Designing a minibinder against bacteriohemerythrin

Histidine is the signature residue of this site on bacteriohemerythrin from Clostridium acetobutylicum. Several histidines gather around a glutamate, forming a polar patch among largely hydrophobic helices. Every structure and binding outcome described here is computed, and none is measured.

Target sequence: MFVWKDEFELGIDKIDNEHRKLFEIANKGYELLKNEFYVDKYDKIMDIIVELKEYAEFHFSEEEDYLASIGYKKLFTHKLEHDSFIKKVESFNIKEIDYDQDKYIQEMLDFVVTWIKEHILEKDREYID

Starting binder: MSLEKILQILVIAIALITAADILEYKLEKKAEGGGDDDDELDADIKRIQRNMKKMREELEEIA

Backbone model:
Amino acid sequence: MFVWKDEFELGIDKIDNEHRKLFEIANKGYELLKNEFYVDKYDKIMDIIVELKEYAEFHFSEEEDYLASIGYKKLFTHKLEHDSFIKKVESFNIKEIDYDQDKYIQEMLDFVVTWIKEHILEKDREYID
Amino acid sequence: MSLEKILQILVIAIALITAADILEYKLEKKAEGGGDDDDELDADIKRIQRNMKKMREELEEIA
């Protein structure tokens, strides 16, 4: 179970509200999966994944507009990373997820963890030291 | 079982990607700047770093 926590806020109201909306969309999928009587759970979850992907595209566009408005110089690099993430989500094959869910979960987690390590932790060392 | 984990990973990933983008900007601004905004900027950086750590911990619980 995953619940929005105020401790996830970044301090930018529009972005924080959009993150709350992302959690709301995901919680619709959680509520659907909690109902054990659904026969076509995969179809319903795929609808939620599509809704989440579409809102993520909107959300990333809003982030890019925000960064542009404050003069951030590396905007194009982040746009490429956002597009890569969306393409990863679009590449999900519902049949492969059904056959080997642990593999897809691990690949997604490895992607996210590796990306954060390379993007953030190395920069923190440079600035802190 | 596993399907809700996919949704949770996606949402946390989106939030972490955005947090990382904003953190990188603020860290570069701190490295370039000095002045009246340093205390507020420092507070923002620490909040984002702490909240990203909490989001990463949520990911570890999923795995």

The binder has 63 residues in two helices. The first lies along the target's hydrophobic residues and passes its polar patch of H19, H59, E63, H78 and H82. The second mainly meets the target's N-terminal segment. Each variant changes the running best, initially the starting binder.

1. I6F with D21A leaves predicted affinity about level. Where binder I6 touches target I105, the larger phenylalanine also reaches I49, F92, I97 and M108. Alanine at 21 gives up hydrogen bonds to target H78 and H82, but removes a negative charge near E63 and E81. Gains and losses may cancel, and neither change is kept.

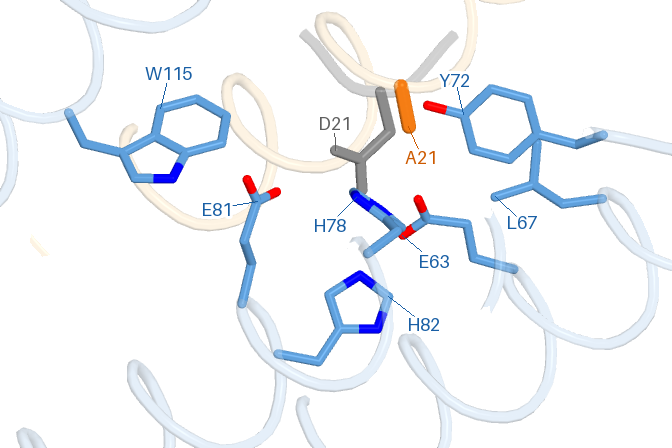
Binder change D21A, with the old side chain in gray, the new in orange, and target residues including E63, H78, E81 and H82 in blue. Throughout, dashed lines are the polar contacts of just the one model drawn; the description keeps to bonds found in a majority of the models.

2. T18L with K54Y is predicted to destabilize the complex severely. Binder T18 hydrogen-bonds to target H59 and E63, which leucine cannot do, and binder K54 forms a salt bridge with target E7, which tyrosine cannot replace. Either loss could matter, but the variant cannot be placed reliably on the target. It is dropped.

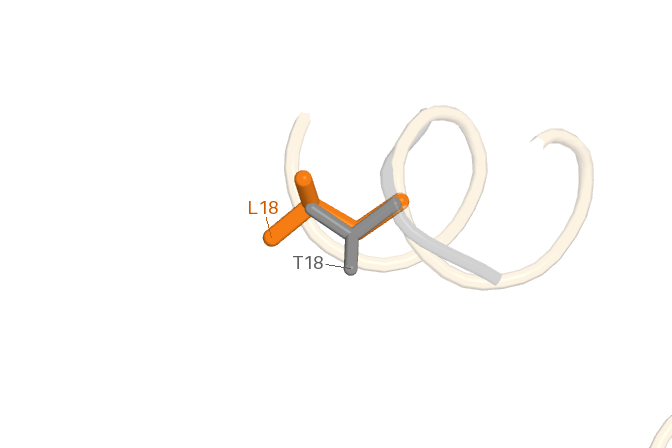
Binder change T18L, with the old binder laid onto the new pose.

3. L7I with A31W scores far below the running best. Binder L7 fits against target A26, G29 and I48, while binder A31 has no lasting contact. Isoleucine branches next to the backbone and may fit that surface poorly, though the new pose is too uncertain to tell and the tryptophan could share the blame. Both are discarded.

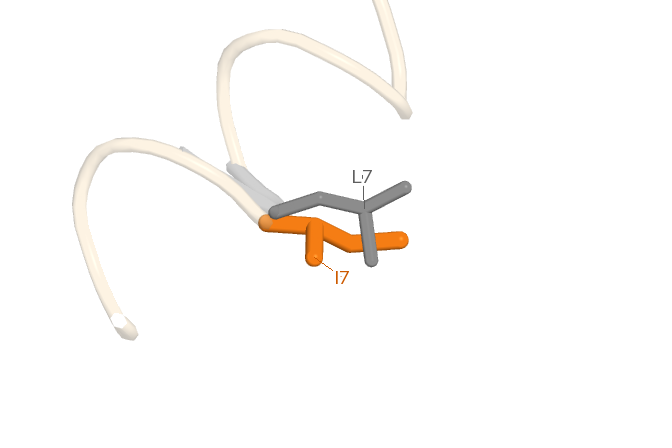
Binder change L7I, with the old binder superimposed on the new pose.

4. With E24Y and L27K, the ranking is essentially unchanged. Binder E24 hydrogen-bonds to target Y72 and H78 and pairs with K123. Tyrosine instead rests against H78, K123 and Y127 and bonds to the backbone of K123 and D124. Lysine at 27 keeps leucine's contact with target Y127 and adds a hydrogen bond to its backbone. This looks like an even trade, and the starting binder stays.

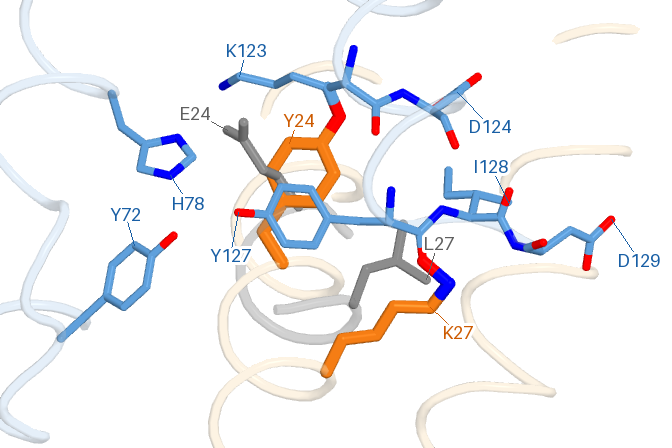
Binder changes E24Y and L27K near target Y72, H78, K123, D124 and Y127.

5. L7V with L23Y makes predicted affinity fall sharply. No trustworthy pose emerges, and the variant is set aside. Binder L23 only grazes target D124, whereas binder L7 is well packed. Valine branches early, as isoleucine does, which suggests that position 7 needs leucine's shape, although neither replacement is tested alone.

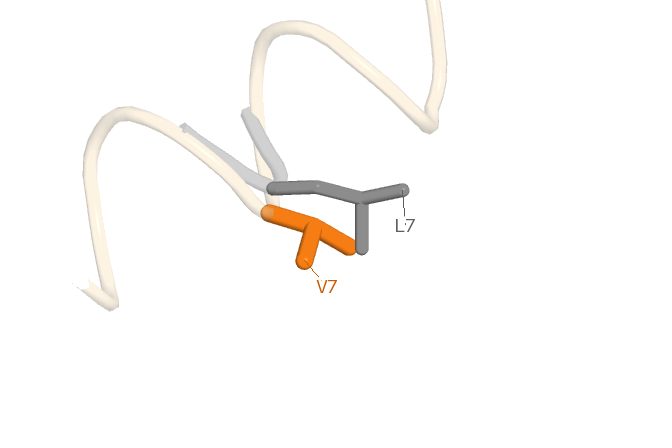
Binder change L7V, with the old binder overlaid on the new pose.

6. A15M with E61K is predicted to stabilize the complex. Binder A15 touches only target H19, while the long, flexible methionine also reaches the rings of F8 and F23. Binder position 61 goes from no steady contact to a like charge near target K5. The added packing therefore seems the likelier source of the gain, and both changes enter the running best.

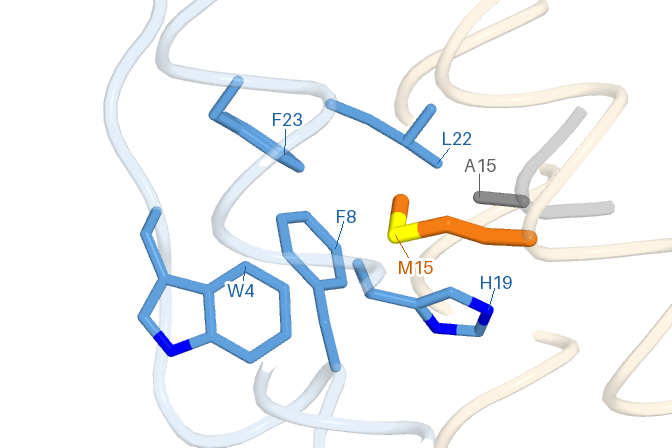
Binder change A15M among target W4, F8, H19, L22 and F23.

7. M15I with G35D probably ranks worse. The shorter isoleucine retains target H19 and F23 but loses F8 in this model, and binder loop position 35 has no steady target contact before or after. A poorer fit at 15 is a tentative explanation. The running best stands.

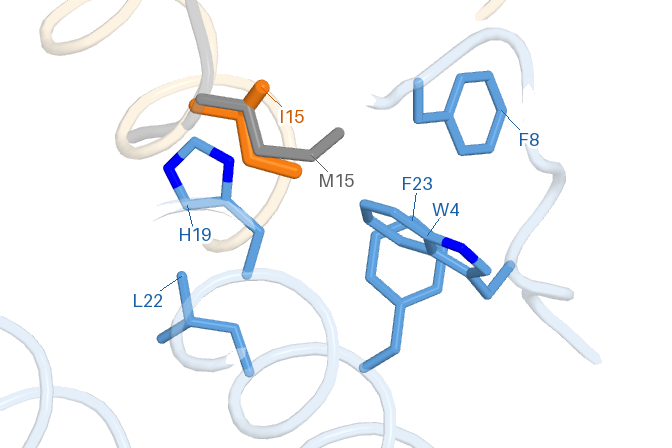
Binder change M15I beside target F8, H19 and F23.

8. With V11I and R56N, predicted affinity rises slightly. Isoleucine keeps valine's contacts with target F2, L22, F23 and L52 and adds A26, plausibly filling a small gap. Asparagine at 56 still touches target L121 but lacks arginine's salt bridge to D124. The extra packing may outweigh that loss, and both changes carry forward.

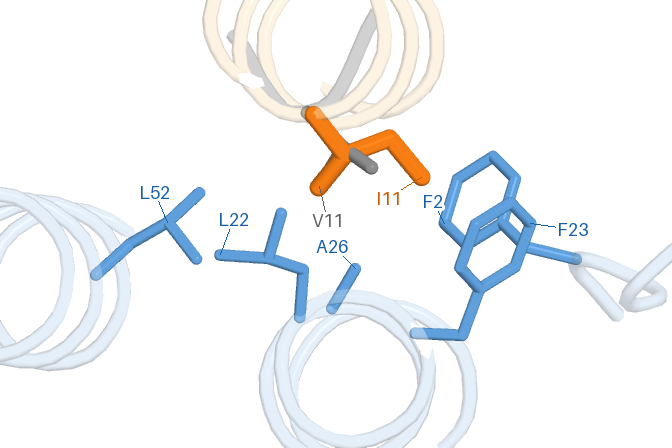
Binder change V11I among target F2, L22, F23, A26 and L52.

9. I14F with M15I scores below the running best. Phenylalanine at 14 adds target L52 to isoleucine's neighbors L22, A56, F60 and F85, and this time binder I15 keeps all of methionine's partners, including target F8. These contacts do not explain the decline, though the ring may crowd an already filled space. Neither change is kept.

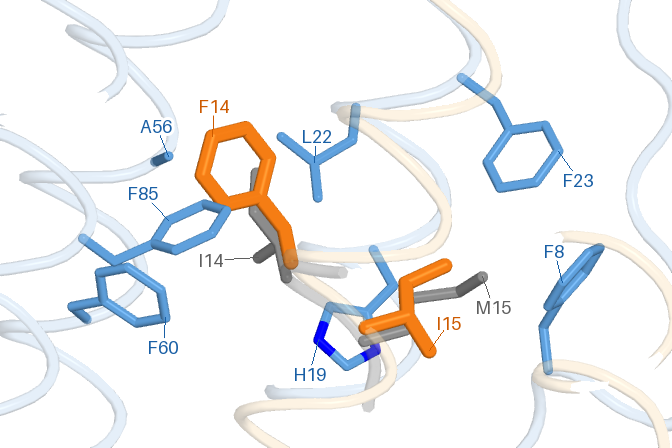
Binder changes I14F and M15I with target F8, H19, L22, F23, F60 and F85.

10. E24S with E28A is predicted to destabilize the complex. Serine exchanges hydrogen bonds with target Y72 and H78 for bonds with K123 and Y127. Alanine at 28 loses packing against target Y72 and the salt bridge to K74, touching Y127 instead. Shortening both side chains may loosen this end of the helix, and the variant is dropped.

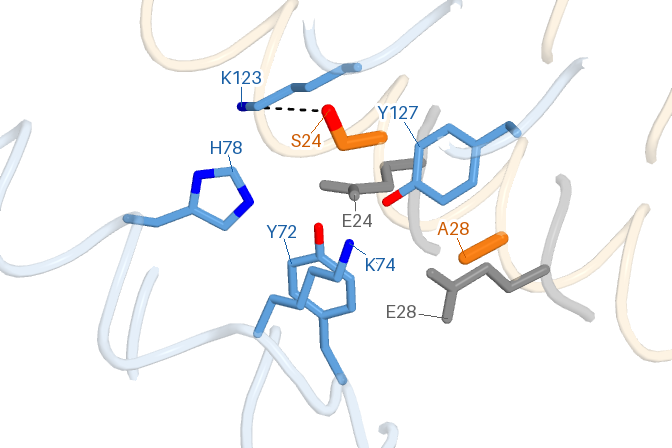
Binder changes E24S and E28A near target Y72, K74, H78, K123 and Y127.

11. I14F paired with E28A ranks worse. Phenylalanine again adds target L52, while alanine forfeits the bridge to target K74 and only brushes Y127. Each change has now appeared in two losing variants, which casts doubt on both without isolating either. The running best is unchanged.

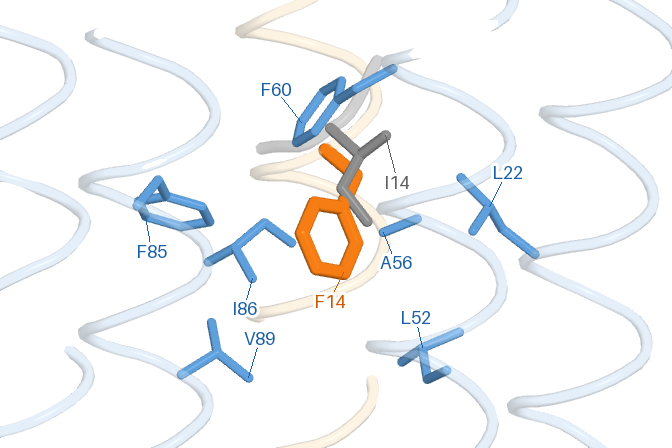
Binder change I14F among target L22, L52, A56, F60 and F85.

12. With I17W and Y25V, predicted affinity falls. Binder I17 nestles among target F60, F85, W115, I116 and I120. Tryptophan loses F85 and I120 and reaches the polar E81 and H82, hydrogen-bonding to the latter. Valine at 25 keeps target Y72 but loses I70. The new bond may not repay the lost hydrophobic packing, and both changes are discarded.

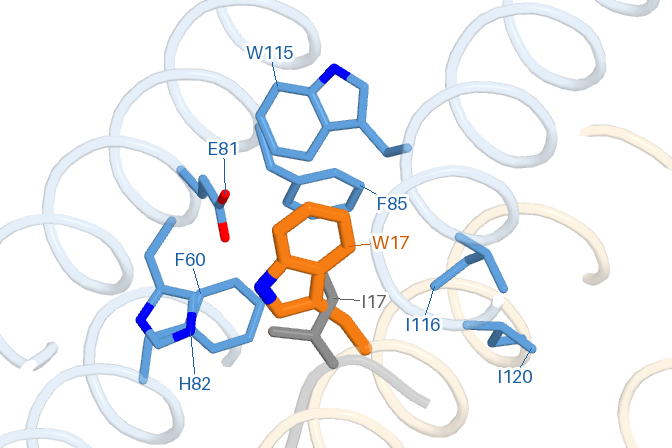
Binder change I17W with target F60, E81, H82, F85, W115 and I120.

13. Q8Y with E24H scores slightly above the running best. Tyrosine at 8 keeps target F2 and adds F23, placing a ring among rings. Histidine at 24 trades hydrogen bonds with target Y72 and H78 for a bond to D124, while lying against H78. Either the aromatic packing or the new polar pairing could help, and both changes are kept.

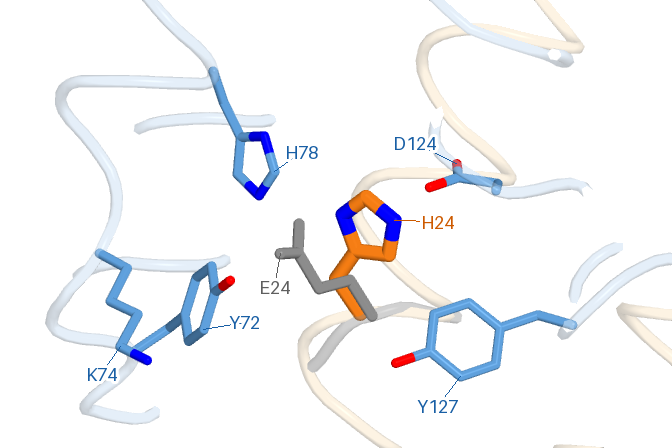
Binder change E24H near target Y72, H78 and D124.

14. M1R with K54H ranks about even with the running best. Binder M1 touches target D102 and Q106, whereas arginine touches Q101 and forms a salt bridge with D102. Histidine at 54 rests against target E7, as lysine does. A bridge from a presumably mobile chain end may be worth little, and neither change is adopted.

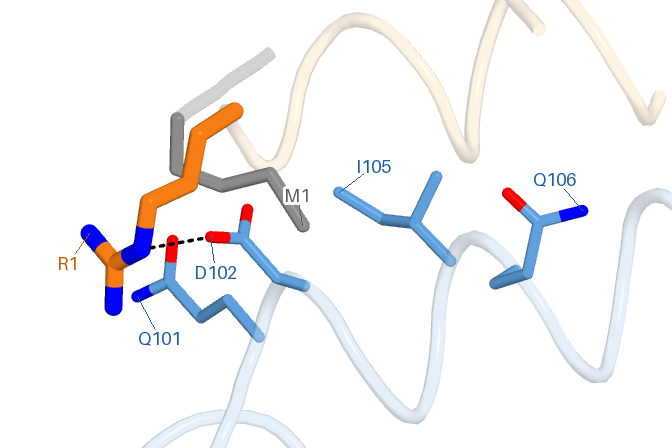
Binder change M1R beside target Q101, D102, I105 and Q106.

15. Y25W with I48W is predicted to destabilize the complex greatly. Binder Y25 lies against target L67, I70 and Y72, while binder I48 scarcely reaches target L10. The bulky tryptophans may disturb the interface or the binder's own fold, but the pose is too unreliable to show a cause. The variant is rejected.

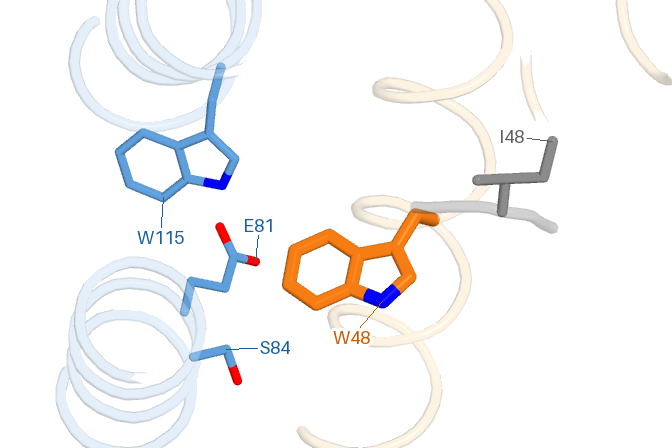
Binder change I48W with target E81, S84 and W115, the old binder laid onto the new pose.

The best design overall is variant 13, which carries Q8Y, V11I, A15M, E24H, R56N and E61K and ranks far better than the starting binder.

Final binder: MSLEKILYILIIAIMLITAADILHYKLEKKAEGGGDDDDELDADIKRIQRNMKKMNEELEKIA

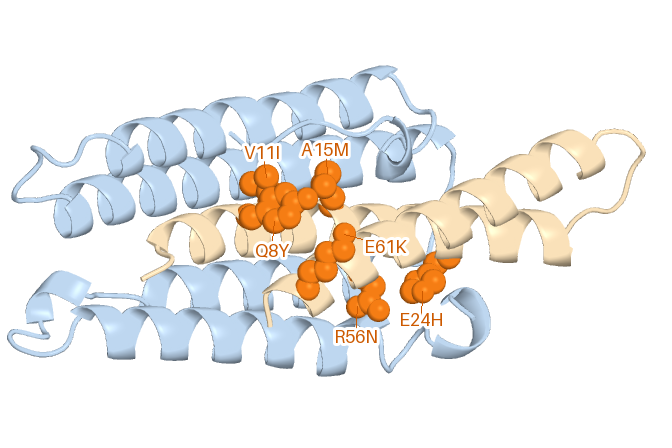
The whole final complex, with the target in pale blue, the binder in pale orange and side chains that differ from the start as orange spheres.

The predictions favor a binder whose first helix carries the interface with closely fitted hydrophobic side chains. That means leucine at 7 against target A26 and G29, and isoleucines at 11, 14 and 17 along target L22, L52, F60 and F85. Added reach toward the aromatic target residues F2, F8 and F23, from methionine at 15 and tyrosine at 8, accompanies predicted gains.

Farther along, the favored design has threonine at 18 bonding to target H59 and E63, tyrosine at 25 against target I70 and Y72, and glutamate at 28 paired with target K74. Binder position 24 accepts glutamate, tyrosine or histidine, and positions 1 and 21 seem tolerant. The predictions argue against early branching at 7 or 15, large rings at 14 or 17, leucine at 18, alanine at 28, and valine or tryptophan at 25. Because every variant pairs two changes, each of these single-position preferences remains an inference.